# Redesigning a minibinder for a Sphingomonas deserti DUF551 protein

The target, a DUF551 domain-containing protein: MEQSWRPIDDHPLPEGPLLIVSEGRCCIAVLVGGTGPEGAWQVFMDPYTDALYAWPTHWLPLPDLPDQG

The starting minibinder, 86 residues long: SLNITAYAKAELDQEEAEKLAKEAAEKAKSAKSVEEAAARIYDFFLKKADNKVSMVAQPLPGGRVQLVFVFRKGGERFHNVQTIRQ

Here is the predicted structure of the unmutated complex.
């Protein structure tokens, strides 16, 4: 890692996919949310499988792709 | 918090997703623990396993639990949120 993991409350978060630490595991995720009867809600989701993650402890932006040709 | 992934019926739209989420939350309403609630919800969706559904439980203040559901039909996602007492 060229950057240190950032606490999840360290904003702003990237508007697209990011890396998160959820339950001690590194995952790719997107933040999704909306407004429901109980107010605003947010959750981190795997954009490919729709798996939902427990609230993360840390995040990183996605690294640059290798071999940028 | 607890995560599940299961499948729901193929003819899903936003109204049916909300109905399923409400039914799942009702099954969890009398559970005595988060683990029991998750087991009841998992069993409910196993019996309906025709489409993909994901859920996570997130704590709220006051001993409530927020259940966030994501349903997928084709290329579309449907969200629903239910609140239950812990």
């Amino acid at each position: 890692m060229e950057q240190s993991w950032r606490p999840i409350d360290d904003h702003p978060l990237p508007e697209g996919p990011l890396l998160i630490v959820s339950e001690g595991r590194c995952c790719i995720a997107v933040l999704v949310g909306g407004t429901g009867p109980e107010g605003a809600w947010q959750v981190f989701m795997d954009p490919y499988t729709d798996a939902l993650y427990a609230w993360p402890t840390h995040w990183l932006p996605l690294p640059d792709l290798p071999d940028q040709g | 918090s607890l995560n599940i992934t299961a499948y729901a019926k193929a003819e899903l739209d936003q109204e049916e997703a909300e109905k399923l989420a409400k039914e799942a939350a009702e099954k969890a309403k009398s559970a005595k623990s988060v683990e029991e609630a998750a087991a009841r919800i998992y069993d409910f969706f196993l019996k309906k396993a025709d489409n993909k559904v994901s859920m996570v439980a997130q704590p709220l203040p006051g001993g409530r639990v927020q259940l966030v559901f994501v349903f997928r039909k084709g290329g579309e996602r449907f969200h629903n949120v239910q609140t239950i007492r812990q």

The binder laid a beta sheet over a hydrophobic patch formed by target W41, V43, M45 and L52. Binder V56, V68, V70, H79 and V81 covered this patch, while binder K52, S54 and Q58 hydrogen-bonded to the target backbone. Acidic residues flanked the site: target E38 formed a salt bridge with binder R64, and target D50 with binder R72 and R77.

All structures and binding changes here were computed, not measured, and reflect how a predictive model rated each variant's interface. Each variant was made from the working design, the best so far, and compared with it. Replacements always refer to the binder.

## S54W/V70F

The S54W/V70F variant was predicted to bind worse. On binder strand 2, S54 had hydrogen-bonded to the backbone of target D50 and touched L52, while V70 on strand 3 had rested against target M45, D50 and L52. With both aromatics present, the binder could not be placed reliably, possibly because the rings needed too much room.

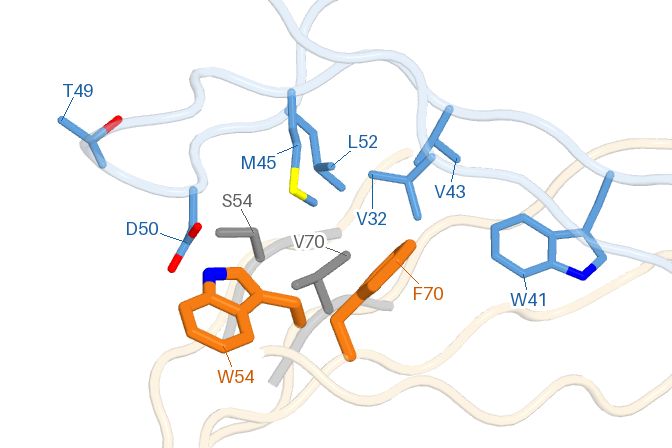
S54W/V70F near target M45, D50 and L52, with old side chains in gray, new ones in orange and target residues in blue. These views use one predicted model apiece and draw its polar contacts as dashes; the text goes by what most predictions agree on, which may be fewer bonds.

## S54R/V70L

Predicted binding was also reduced with S54R/V70L. Arginine could in principle pair with target D50, and leucine preserved the hydrophobic character of valine, but no dependable pose emerged. Both replacements added bulk, again suggesting limited space around target D50 and L52.

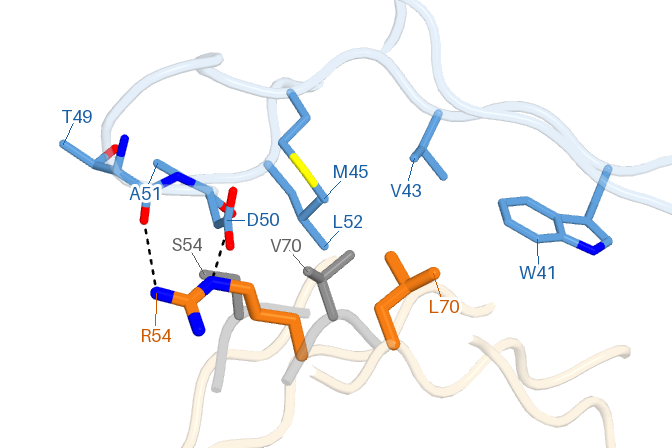
S54R/V70L beside target M45, D50 and L52.

## R64Q/R72M

R64Q/R72M left predicted binding essentially unchanged and was not kept. These strand 3 replacements removed salt bridges to target E38 and D50, and binder V68 and R77 lost some contacts too. Meanwhile, binder Y7 settled against target G36 and P37, and binder K9 reached the backbone of target G33, perhaps offsetting the losses.

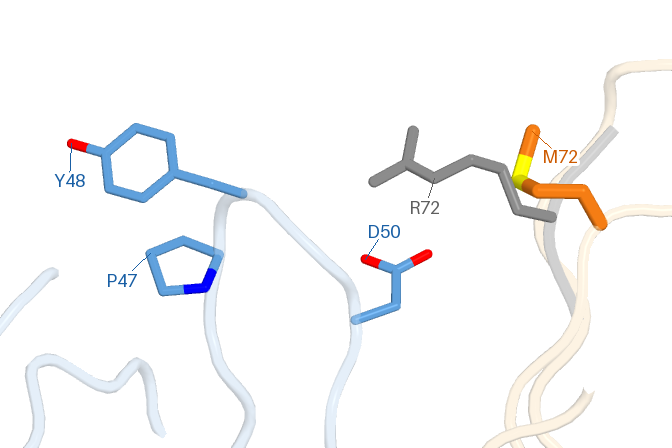
R72M with target P47, Y48 and D50.

## Q58Y/R77Q

With Q58Y/R77Q, the design was expected to be a weaker binder. Binder Q58 had hydrogen-bonded to the backbone of target Q42. On strand 4, R77 had lain against target M45, bonded to the P47 backbone and paired with D50. Glutamine cannot form that salt bridge, but the new complex was too uncertain to show which replacement mattered.

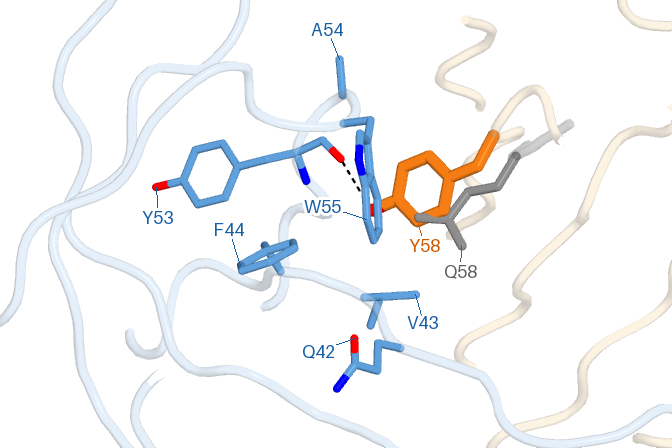
Q58Y among target Q42, V43, Y53 and W55.

## K52Y/S54N

Predicted binding was weaker for K52Y/S54N. The binder's loop residue K52 and nearby S54 had hydrogen-bonded to the backbone of target T49 and D50, respectively. The variant had no trustworthy pose, though it is plausible that these bonds depended on a geometry that tyrosine and asparagine could not reproduce.

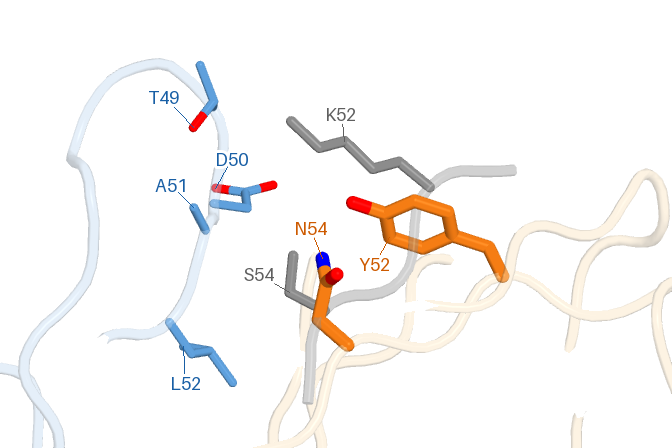
K52Y/S54N along target T49, D50, A51 and L52.

## S54F/M55I

S54F/M55I was predicted to bind worse, and its position on the target was unresolved. Binder M55 had only grazed target L52, whereas S54 had both touched it and bonded to the target backbone. The result fitted a preference for a small residue at binder position 54, although every replacement there came with a second change.

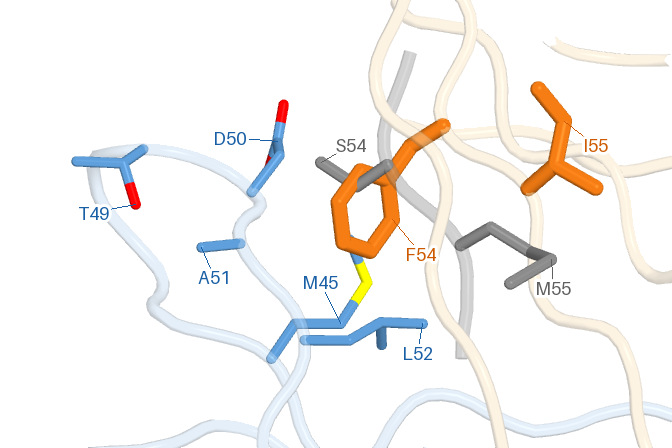
S54F/M55I near target D50, A51 and L52.

## V56F

On its own, V56F reduced predicted binding. This strand 2 valine had sat against target L52, and with phenylalanine there was no reliable arrangement of the complex. Since both side chains are hydrophobic, size or shape was the likely problem.

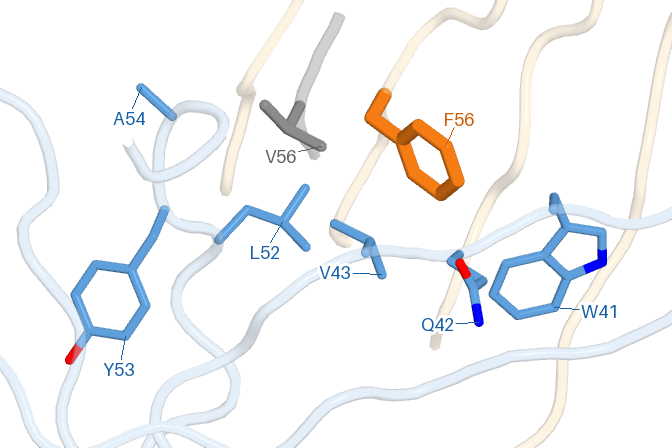
V56F with target V43, L52 and Y53.

## V56A/R72F

The V56A/R72F variant was also expected to be a weaker binder, so the starting sequence remained the working design. Alanine offered less surface to target L52, and phenylalanine could not supply the charge that had paired with target D50. Either could have contributed, and the pose was too doubtful to distinguish them.

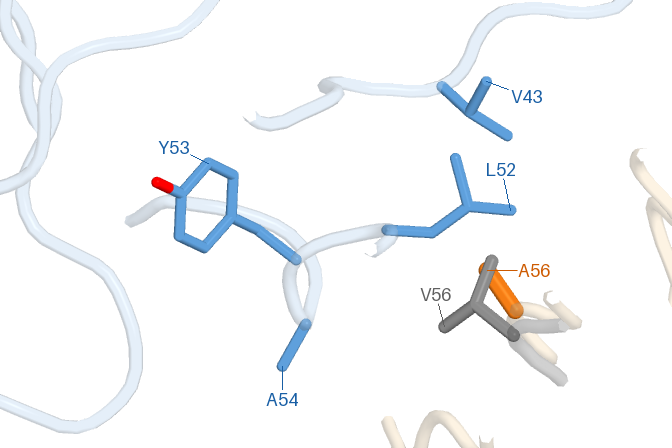
V56A beside target V43, L52, Y53 and A54.

## Q66Y/H79F

Predicted binding was far stronger with Q66Y/H79F, which became the working design. On strand 4, H79 had contacted only target W41, while F79 reached across V32, W41 and M45. On strand 3, Q66 had merely brushed target W41, while Y66 leaned on it and hydrogen-bonded to the Q42 backbone, a partner that binder Q58 lost. Binder T5 also gained contacts with target P37 and E38.

A nonpolar ring probably suited this hydrophobic patch better than histidine, although the variant did not separate the two replacements.

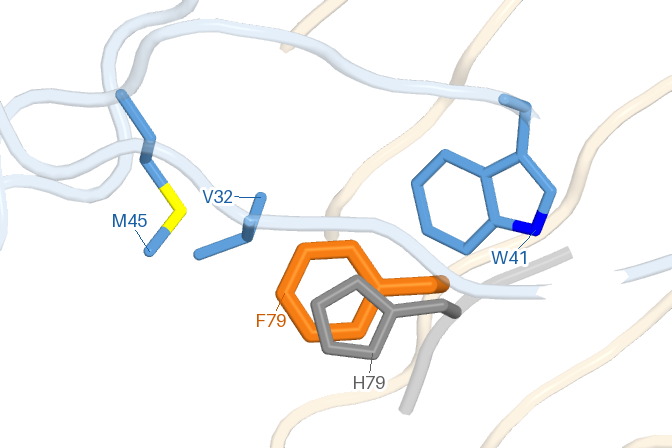
H79F with target V32, W41 and M45.

## R77F/F79I

R77F/F79I was predicted to bind far worse. Binder F77 still touched target M45, but put a nonpolar ring against D50 where there had been a salt bridge. Binder I79 kept target W41 while losing V32 and M45, and hydrogen bonds to the backbone of target G33 and Q42 disappeared. Lost charge pairing and poorer coverage of the patch may both have mattered.

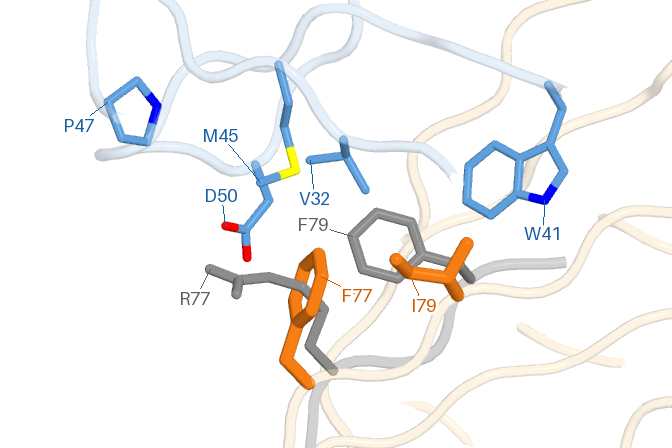
R77F/F79I near target V32, W41, M45 and D50.

## V81Y/T83Y

Predicted binding was greatly reduced by V81Y/T83Y. The strand 4 tyrosines touched the same target residues as their predecessors, W41 and E38, respectively. Elsewhere, binder R64 lost its salt bridge to target E38, and binder K9 and Y66 lost their bonds to the target backbone. The larger rings may have nudged neighboring parts of the interface apart.

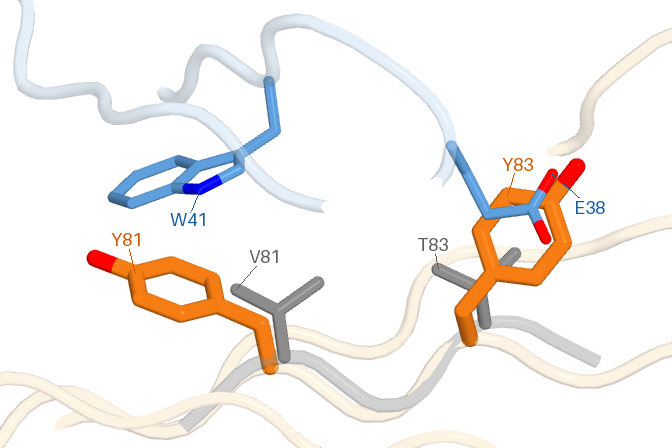
V81Y/T83Y beside target E38 and W41.

## R64L/F69M

For R64L/F69M, predicted binding was weaker. Leucine gave up the salt bridge to target E38, while M69 only skimmed target L52 from a position that had made no consistent contact. Binder Q58 and Y66 also rearranged their hydrogen bonds. The missing charge may have hurt, but the earlier R64Q/R72M variant had tolerated its removal, so the cause remained unclear.

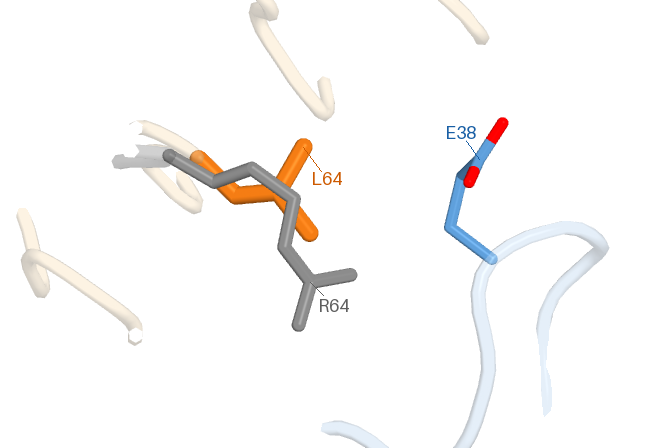
R64L and target E38.

## V81K

V81K was predicted to bind worse. The lysine stayed against target W41 and added a salt bridge to E38, which also gained a hydrogen bond from binder T83. These contacts did not explain the result. One possibility is that stripping water from a charged group beside tryptophan cost more than the new bonds returned.

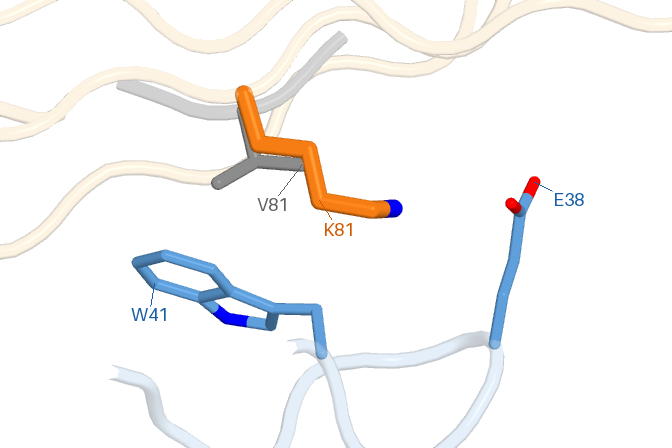
V81K with target E38 and W41.

## Q58N/T83V

Predicted binding was about the same with Q58N/T83V, and neither replacement was carried forward. Binder Q58 by now made only glancing contacts, including with target Q42 and W55, and asparagine did much the same. Valine, similar in shape to threonine, preserved the contact between binder position 83 and target E38.

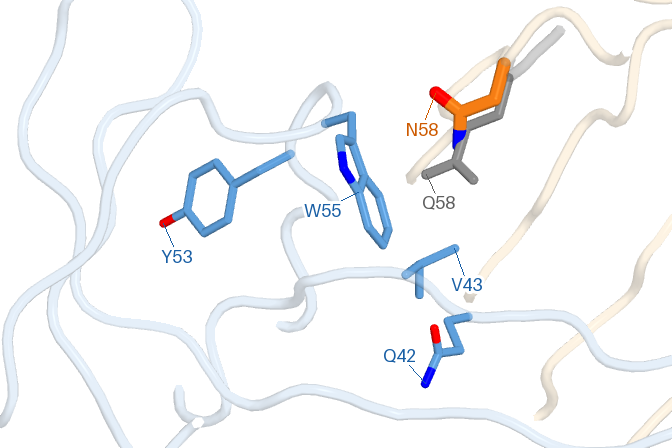
Q58N near target Q42, V43, Y53 and W55.

## Y7S

Y7S improved predicted binding and joined the working design. The strand 1 tyrosine had lain against target T35, G36, P37 and W41, all of which serine hardly reached. However, binder K9 now rested on target W41, binder Q58 regained the backbone of target Q42, and binder Y66 moved its hydrogen bond to target A40. Removing the ring may have let its neighbors fit more comfortably.

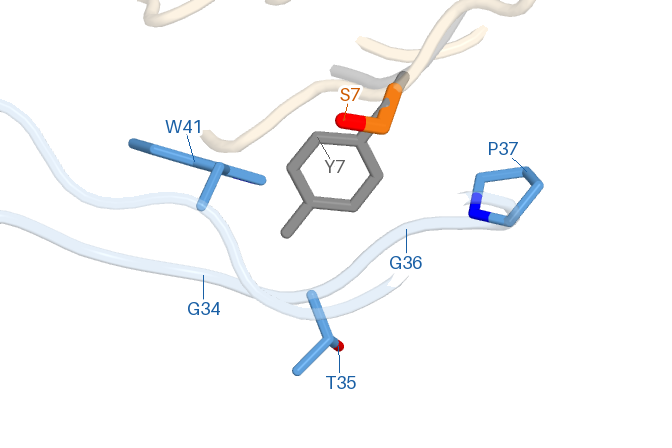
Y7S alongside target T35, G36, P37 and W41.

## T5H/R85N

The T5H/R85N variant was expected to be a weaker binder. On strand 1, T5 had touched target P37 and E38; histidine hydrogen-bonded to E38 but lost P37. On strand 4, the shorter, neutral N85 scarcely reached target E38, with which R85 had formed a salt bridge. The new bond apparently did not make up for these losses.

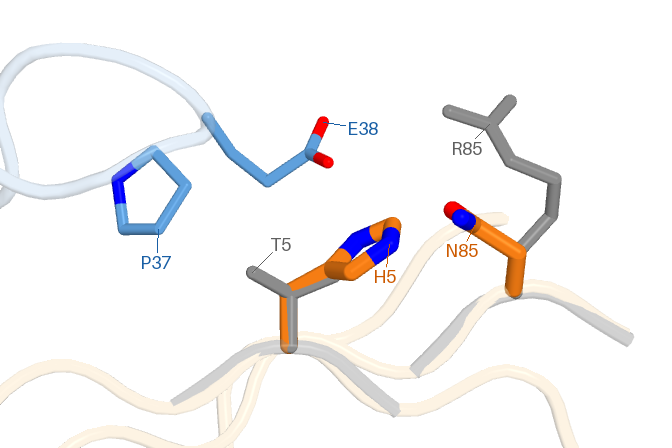
T5H/R85N near target P37 and E38.

## K22E

K22E made no appreciable difference to predicted binding and was not retained. The position lay on binder helix 1, where neither lysine nor glutamate made lasting contact with the target, which probably explains why reversing the charge mattered so little.

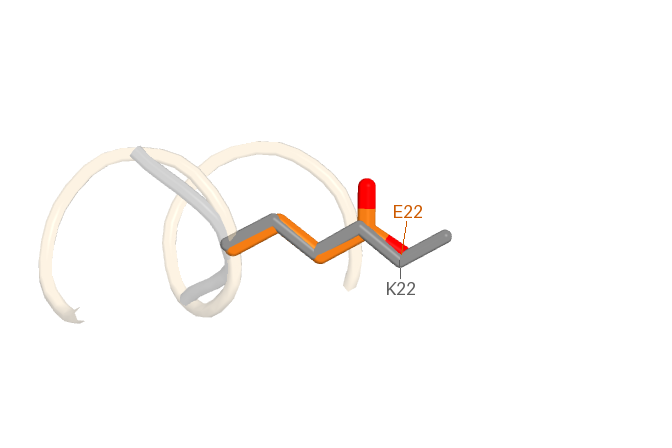
K22E, with no target residue close enough to be drawn.

## K9Y

With K9Y, predicted binding was reduced. The strand 1 lysine had hydrogen-bonded to the backbone of target G33 and lain against W41, and tyrosine maintained neither contact. A flexible hydrocarbon chain ending in a hydrogen-bond donor seemed better suited to this double role than a rigid ring.

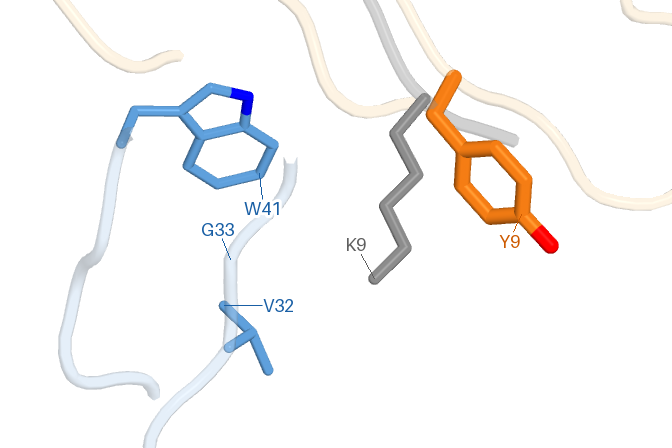
K9Y with target V32, G33 and W41.

## Y66Q/T83V

Y66Q/T83V was predicted to bind better, and both replacements were kept. Restoring glutamine at binder position 66 gave up the bond to the target A40 backbone and most of the contact with W41. Binder V83 touched target E38, as threonine had. The contacts therefore offered no clear reason for the gain, and neither replacement could be credited alone.

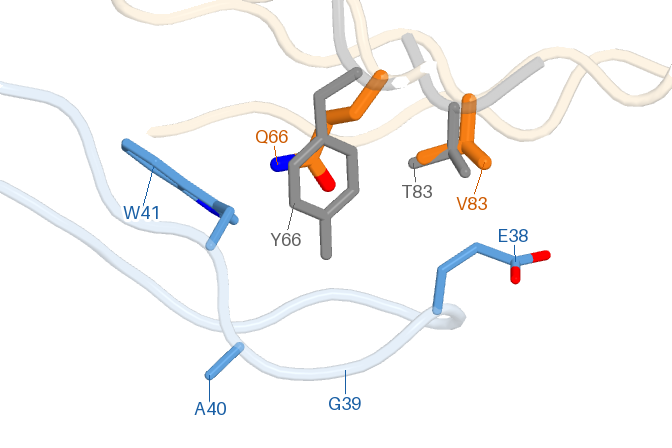
Y66Q/T83V beside target E38, G39, A40 and W41.

## The final design: Y7S/H79F/T83V

The best design overall: SLNITASAKAELDQEEAEKLAKEAAEKAKSAKSVEEAAARIYDFFLKKADNKVSMVAQPLPGGRVQLVFVFRKGGERFFNVQVIRQ

With position 66 back to glutamine, it differed from the start only by Y7S/H79F/T83V. It was predicted to bind far better than the starting design, and its interface was modelled with confidence.

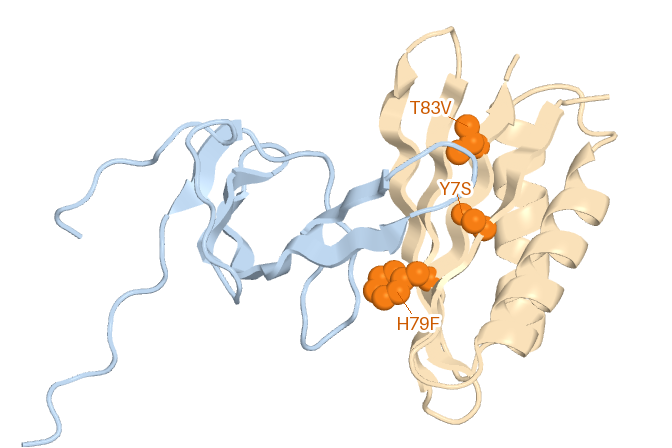
The final complex, with the target in pale blue, the binder in pale orange and the side chains of Y7S/H79F/T83V as orange spheres.

## What this target wants from a binder

The predictions favored a sheet with a closely fitted hydrophobic center. Phenylalanine at binder position 79 spanned target V32, W41 and M45, while valines at binder positions 56, 68, 70 and 81 covered target W41, V43, M45 and L52. Small residues were favored nearby: serine at binder positions 7 and 54, and valine or threonine at 83.

Around that center, the best design reached the target backbone through binder K9, K52, S54 and Q58, with the clearest evidence for lysine at 9. It also set binder T5 against target P37 and E38, and arginines opposite the acids: binder R64 at target E38, and binder R72 and R77 at target D50. Variants that removed binder R77 or R85 were predicted to bind worse, though each carried another replacement.

The predictions argued against extra bulk at binder positions 54, 56, 70, 81 and 83, lysine at 81 and isoleucine at 79, with much of that evidence coming from paired replacements. Overall, they favored side chains that fitted the available space and left neighboring hydrogen bonds intact, even over ones that made more contacts of their own.